A phenylalanine sits beside a valine on a loop of the target, a branched-chain amino acid aminotransferase from Bacillaceae, forming a greasy patch in a site rich in acidic side chains. The binder is a nanobody. Every structure and outcome described here comes from computation, and none has been measured.

Target sequence: MERCEKETEELIKEETDDFLNQHITYLKKHKNEFIYLESKWFALIGVDAVSVEVDDVFGTYDVMLGLKLQKKYRSQIESYLDGSLKGESSYDLLFNGEDGLWDLNFTLNDHGDFDESQTMLTVYELIYDILFNLLQTVDES

Starting nanobody: EVQLVESGGGVVQPGGSLRLSCVASRIIFRYAPRAWYRQTPGNQRDWLATISRVRRKAYADSVKGRFTVSRDNAKNTVYLQMNSLRPEDTALYYCRDYRSSYWGQGTLVTVSS

Modelled complex:
């Protein structure tokens, strides 16, 4: 888990697992930072590099990731996200033909299981569960 | 070296419309939140509109209902659609990227008969 500077994208510090016990509100107190996450669990479900940051204007916790799914699954991906996220502007989905990945951005605050009192670990597990269930929905197309 | 390039300004009659564009030169800012400001001589820059990473939008009261912010992330571009323009909308219009402390050069909008 890496803490990074928003403006430069430079590594501030590679954190140990103890950082996972921090509340997600750490990011509200350090709005110049974002958290970069990689794990074998995300890789197994075709998720590339998860980043989390706070939006300076709207104060929401935004998640950014690459999703390894074929372009033809746009409707299934959008259907899942529309059902899972409760808001008019909860996500942005763009297929990047160069990498063969979806650029997915979504707002954690629009998910019913998100709570600002949660730790980094709980938020990380929630993100994983959201994406794992997305993958299952696409498989059932 | 983040460069923001505003365009689309010009001269228009009251009640007319213009669409401004803001192109960021670096892909790392493709999804970053962006805001529009405007400035008249001798005054501070006034905030007008902001669009988030997920297309959430906020507007200043002075432009609500007349201006619309939008984005096309494939083109690394943010837009400001300005309708029902008034002489008091005459200003230099700026785009700002929240990942950068720099401002563009601006694009001039003149509303006069």
């Amino acid at each position: 888990m890496e803490r990074c500077e928003k403006e430069t994208e430079e590594l501030i510090k590679e954190e140990t697992d103890d950082f996972l016990n921090q509340h997600i509100t750490y990011l509200k107190k350090h709005k110049n930072e974002f958290i970069y996450l990689e794990s074998k669990w995300f890789a197994l479900i075709g998720v590339d590099a998860v980043s989390v940051e706070v939006d300076d204007v709207f104060g929401t916790y935004d998640v950014m990731l690459g999703l390894k799914l074929q372009k033809k699954y746009r409707s299934q991906i959008e259907s899942y996200l529309d059902g899972s996220l409760k808001g008019e502007s909860s996500y942005d989905l763009l297929f990047n033909g160069e990498d063969g990945l979806w650029d997915l951005n979504f707002t954690l605050n629009d998910h019913g299981d998100f709570d600002e009192s949660q730790t980094m670990l709980t938020v990380y597990e929630l993100i994983y569960d959201i994406l794992f269930n997305l993958l299952q929905t696409v498989d059932e197309s | 070296e983040v460069q923001l390039v505003e365009s689309g300004g010009g001269v228009v009659q009251p009640g007319g419309s213009l669409r401004l564009s803001c192109v960021a030169s670096r892909i790392i800012f493709r999804y970053a939140p962006r805001a529009w400001y405007r400035q008249t001589p001798g005054n501070q820059r006034d905030w007008l509109a902001t669009i988030s990473r997920v297309r959430r939008k906020a507007y200043a009261d002075s432009v609500k209902g007349r201006f619309t912010v939008s984005r096309d992330n494939a083109k690394n571009t943010v837009y400001l659609q300005m309708n029902s323009l008034r002489p008091e909308d005459t200003a230099l219009y700026y785009c700002r990227d929240y990942r950068s402390s720099y401002w563009g050069q601006g694009t001039l909008v003149t509303v006069s008969s």

Numbering is sequential along each chain, with no antibody scheme. The patch is target V57 and F58, and the nanobody meets it mainly through CDR2, with CDR1 and CDR3 also reaching the target. Each design is made from, and compared with, the best so far, called the parent sequence.

The first design, V54L with R99N, ranks far worse. In the parent sequence, binder V54 nestles against target S89, S90, Y91, N105 and F106, while binder R99 forms a salt bridge with target E53. The mutant cannot be placed reliably. Leucine may be too bulky, and asparagine lacks the charge, so either could be responsible.

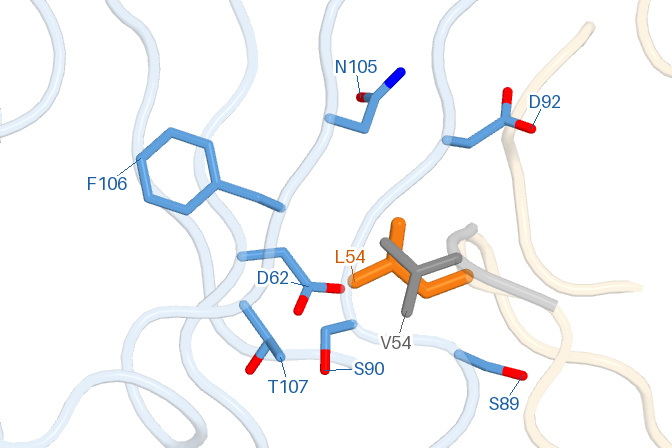
V54L near target S89, S90, N105 and F106, with the old side chain gray, the new one orange and target residues blue. Throughout, dashed lines are the polar contacts of just the one model drawn; a bond that most other predictions lack is treated as absent in the text.

Y31T with P33N is predicted to be damaging. Binder Y31 lies against target L94 and hydrogen-bonds to target D103, whereas binder P33 only grazes target D55. The new contacts are uncertain, but threonine probably lacks the tyrosine's reach, and losing proline may loosen CDR1.

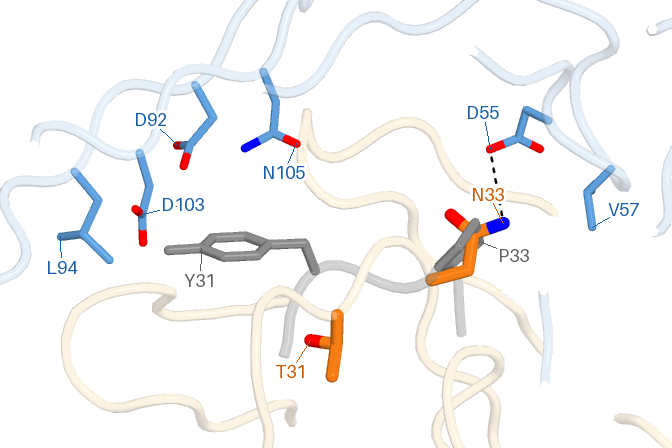
Y31T and P33N with target D55, L94 and D103.

Pairing R30K with V54Q is predicted to diminish binding sharply. Binder R30 has little contact to lose, just brushing target D103. No dependable complex emerges, and suspicion falls more on position 54, where a long polar side chain replaces a closely surrounded valine.

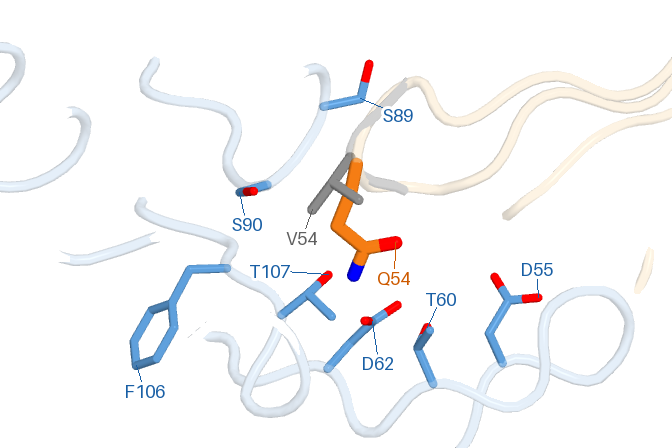
V54Q laid onto the parent sequence's pose, near target S89, S90 and F106.

P33R and Y98V together rank much worse. Binder Y98 rests on target V57, which a short valine might miss, and arginine at binder position 33 could disturb the loop despite the nearby negative charge of target D55. With the mutant's placement unresolved, both ideas remain guesses.

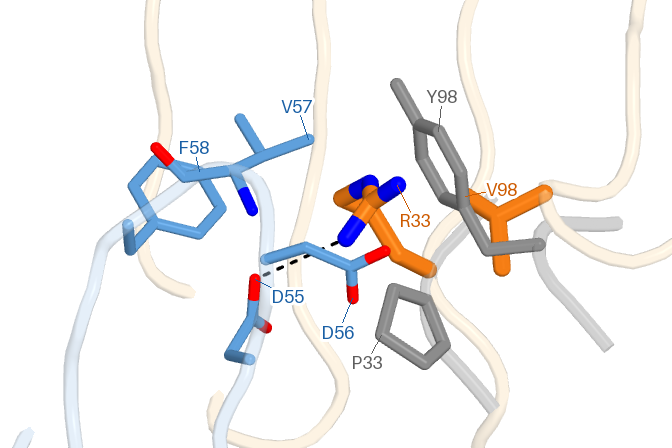
P33R and Y98V beside target D55, D56, V57 and F58.

R53F with R99V is predicted to be severely damaging. Both binder arginines pair with target E53, and binder R53 also leans on target M64 and N105. Hydrophobic replacements cannot offset that glutamate's charge, which may be why no convincing binding mode is found.

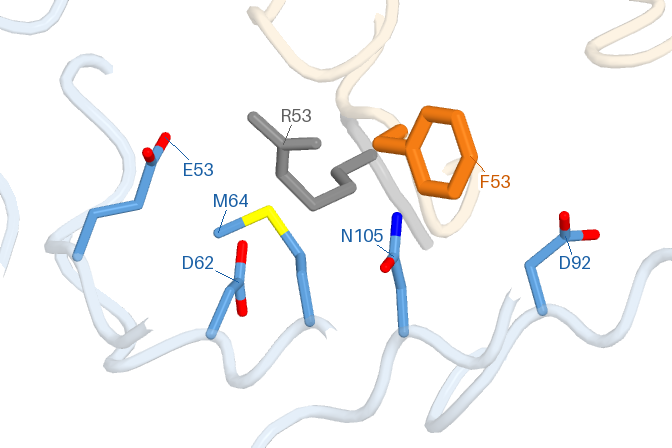
R53F among target E53, D62, M64 and N105.

The design carrying T50N and Y98R ranks better. Both original residues touch target V57. Binder N50 keeps that contact and extends to target F58, while binder R98 keeps it and adds salt bridges to target D55 and D56. Arginine seems well suited here, offering a hydrocarbon stem to the valine and a charged tip to the aspartates, although neither mutation is tested alone. Elsewhere, binder R53 gains packing with target D62, and binder I28 leaves target E9. Both mutations enter the parent sequence.

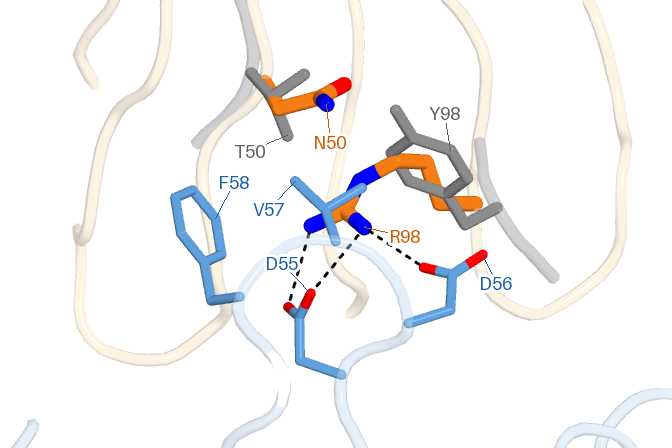
Y98R and T50N alongside target D55, D56, V57 and F58.

With Y31A and P33I, predicted binding falls steeply, and the complex is too uncertain to read. Alanine removes the ring and hydroxyl that binder Y31 presents to target L94 and D103. Binder P33 changes again too, so loop shape may share the blame.

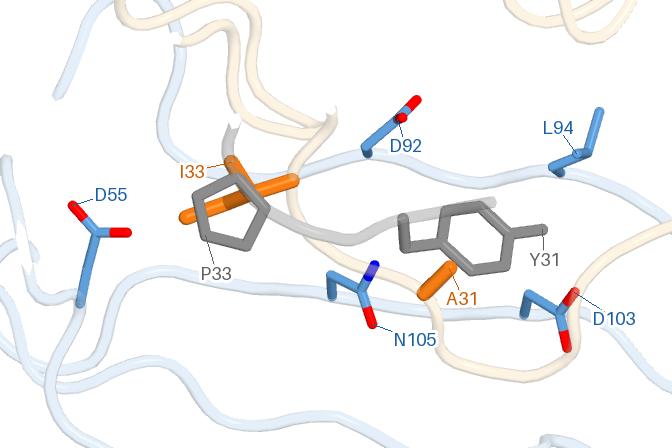
Y31A and P33I near target D55, L94 and D103.

R30K returns alongside V54S, and the design ranks far worse. Binder R30 now merely skims target L94. Serine probably fills the space around binder V54 poorly, though there is no trustworthy structure to confirm it. Larger, longer and smaller replacements for this valine have all fared badly, always with another mutation present.

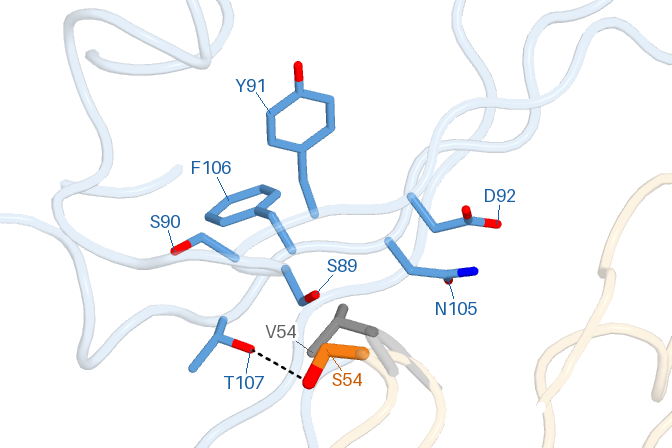
V54S among target S89, S90, Y91, N105 and F106.

A58M plus R99K is predicted to be highly damaging. Binder A58 sits against target F58, and binder R99 now bridges target E9 and E53 while hydrogen-bonding to the backbone of target K6. Lysine keeps the charge but lacks arginine's broad hydrogen-bonding tip, and may not sustain this network. The mutant has no settled orientation, leaving methionine's part unknown.

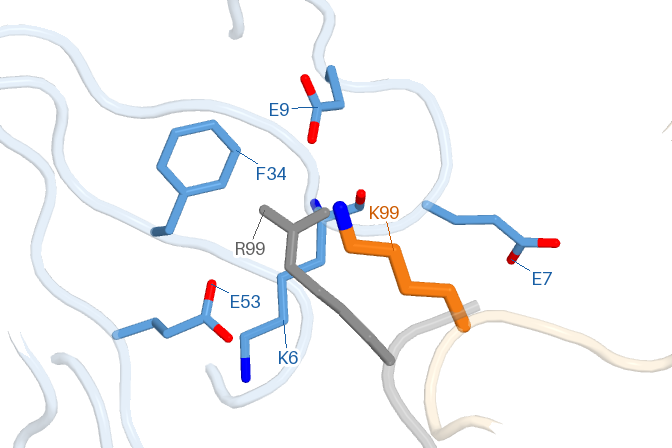
R99K laid onto the parent sequence's pose, with target K6, E9 and E53.

A32G with K57T is predicted to be advantageous. Binder position 32 makes no lasting target contact before or after, and position 57 stays at the fringe of target F58, so the contacts do not explain the gain. An effect on loop conformation is possible. The parent sequence takes on both mutations.

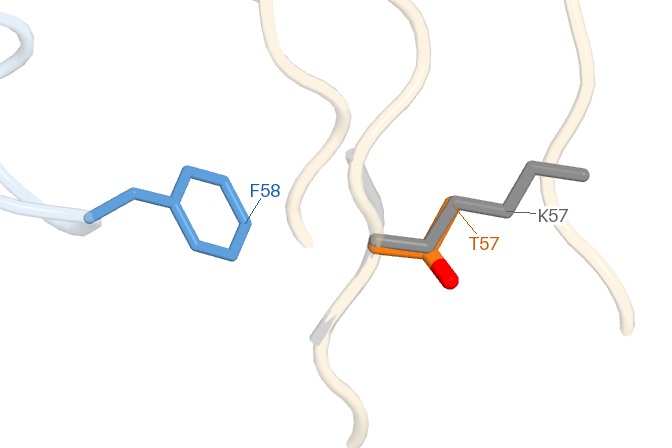
K57T next to target F58.

Combining S52Q and R99E ranks much worse, with no clear docking arrangement. Glutamate at binder position 99 would face target E9 and E53, probably turning attraction into repulsion. Glutamine may also be too large where binder S52 meets target F58.

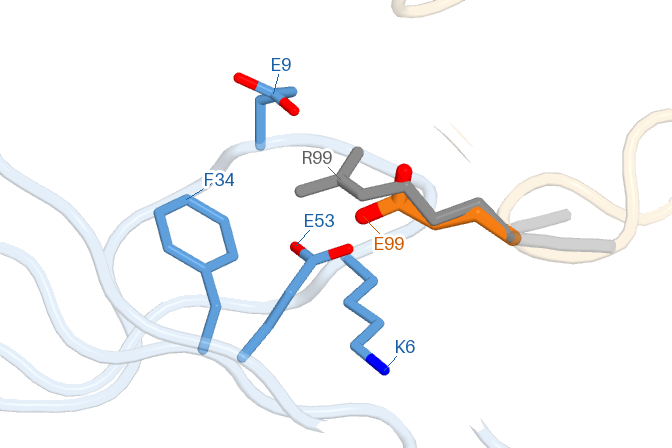
R99E laid onto the parent sequence's pose, near target K6, E9, F34 and E53.

S52D and T57F are predicted to diminish binding greatly. Aspartate would put a charge where the small binder S52 lies against target F58, and a bulky ring at binder position 57 might disturb CDR2. The modelled complex is too doubtful to distinguish these explanations.

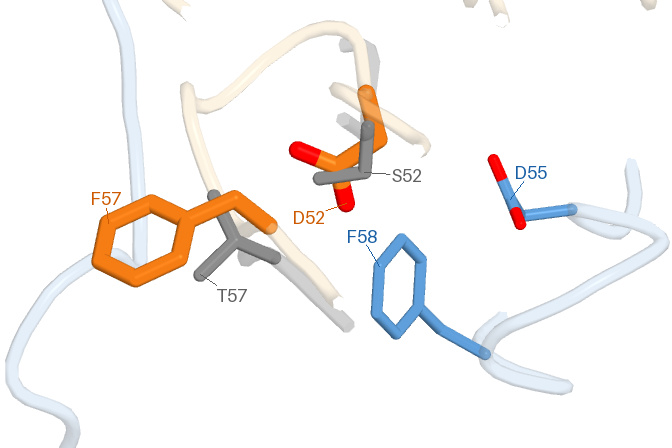
S52D and T57F with target D55 and F58.

R56K with S100D ranks far worse. Binder R56 lies along target F58, hydrogen-bonds to the backbone of target S89 and pairs with target D110; lysine retains only the contact with the ring. Binder S100 touches target E7, but aspartate hardly does, perhaps through repulsion. The whole nanobody shifts, and despite some new contacts, its Y31 loses target L94 and D103. Keeping a charge evidently does not guarantee keeping a salt bridge.

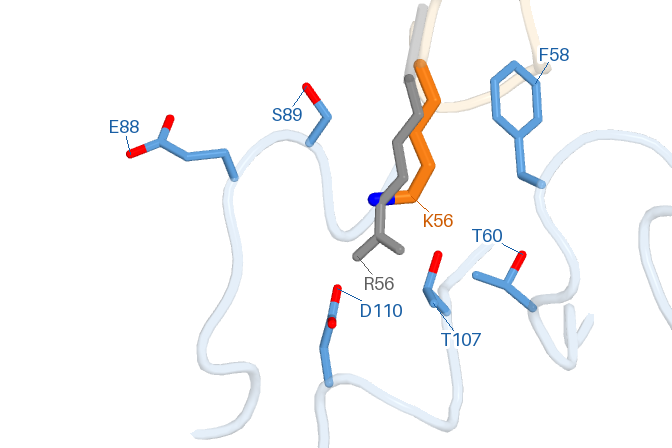
R56K near target F58, S89 and D110.

For R53H with R56L, the prediction is heavily damaging. Binder H53 still touches target E53, M64 and N105 and hydrogen-bonds to target D62, but the salt bridge is gone. Binder L56 rests on target F58 and S89 without the backbone hydrogen bond or the bridge to target D110. Since the packing largely survives, the lost polar interactions are the likely cost.

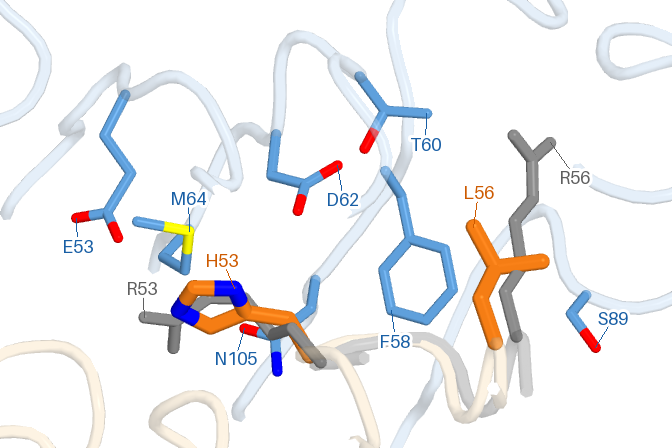
R53H and R56L with target E53, F58, D62 and S89.

A design with R55L and R98K ranks much worse and yields no reliable placement. Leucine cannot replace the salt bridge from binder R55 to target D92, and lysine may not span target D55 and D56 as binder R98 does.

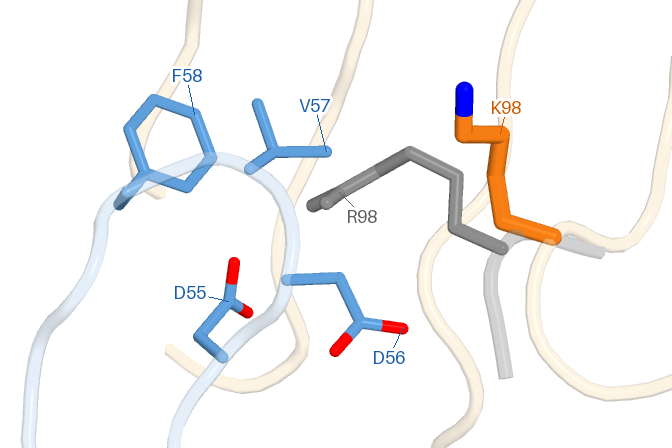
R98K beside target D55, D56 and V57.

I28S with A58E is predicted to boost binding. Binder S28 brushes target E9, where isoleucine has no steady contact. Binder E58 reaches target V57 as well as the F58 ring that alanine already touches, although binder R98 loses its bridge to target D56. Glutamate is surprising against an acidic target, but its stem may cover more of the greasy patch. Length alone is no proven explanation, given the earlier result for A58M with R99K. Both mutations join the parent sequence.

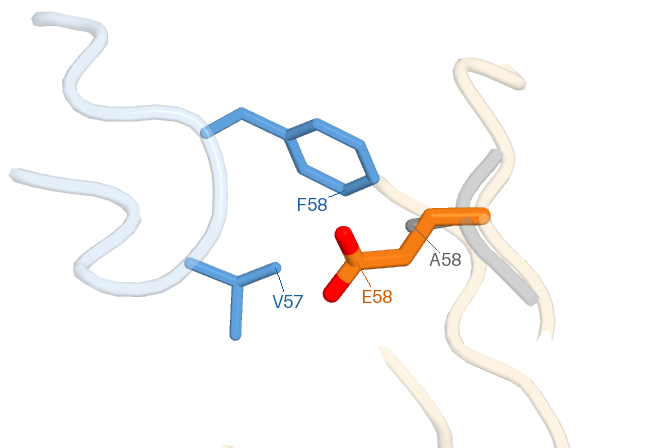
A58E with target V57 and F58.

Y31R together with T57S ranks far worse. Binder R31 forms a salt bridge with target D103 but gives up tyrosine's packing on target L94 and D103, and binder V54 loses target F106. Binder position 57 remains marginal to target F58. This suggests that a new charge pair does not make up for the aromatic ring, though T57S may contribute.

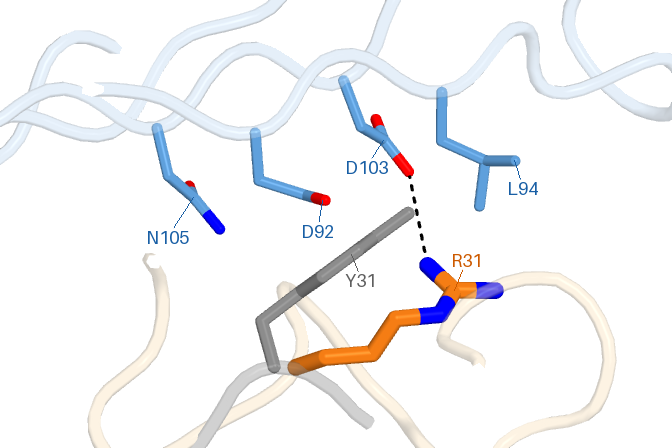
Y31R near target D92, L94, D103 and N105.

N50H with R56Y is predicted to be strongly damaging, and the new contacts cannot be established. Tyrosine could lie against target F58 but cannot reproduce the salt bridge from binder R56 to target D110. Histidine may also crowd target V57 and F58 where binder N50 fits.

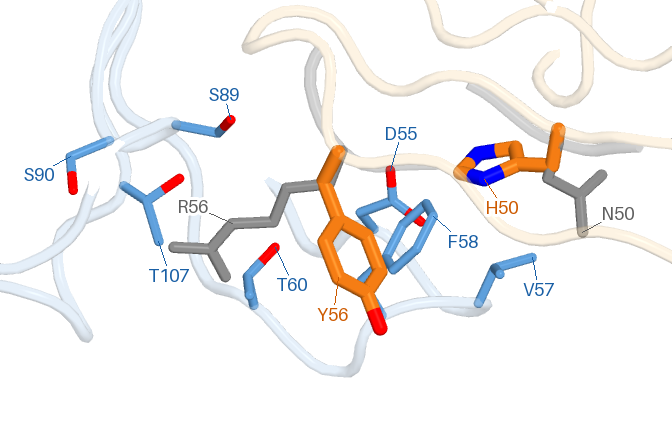
R56Y and N50H laid onto the parent sequence's pose, with target V57, F58 and S89.

The best design overall carries I28S, A32G, T50N, K57T, A58E and Y98R. It ranks far better than the start, and its interface is predicted with confidence.

Final nanobody: EVQLVESGGGVVQPGGSLRLSCVASRISFRYGPRAWYRQTPGNQRDWLANISRVRRTEYADSVKGRFTVSRDNAKNTVYLQMNSLRPEDTALYYCRDRRSSYWGQGTLVTVSS

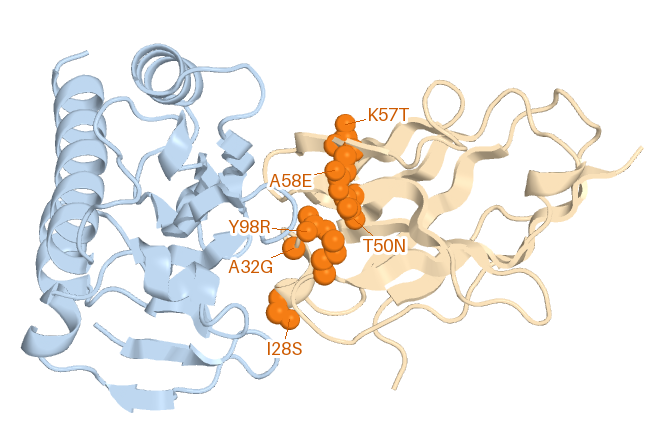
The final complex, with the target pale blue, the binder pale orange and side chains that differ from the start as orange spheres.

Against this target, the predictions favor arginines at particular acidic sites: binder R53 at target E53, binder R55 at target D92, binder R56 at target D110, binder R98 at target D55, and binder R99 between target E9 and E53. They also favor close packing, with a compact valine at binder position 54 and a tyrosine at 31 to meet target L94 and D103. Around the target's V57 and F58 patch, the preferred binder has asparagine at 50, a small serine at 52 and glutamate at 58.

The predictions argue against replacing those arginines, even with lysine, adding acids at binder positions 99 or 100, enlarging binder S52, or substituting binder Y31, P33 or V54. Extra positive charge is not enough, since designs with arginine at 31 or 33 rank far worse. Because the mutations all come in pairs, each preference is an inference, best supported where different replacements at one position point the same way.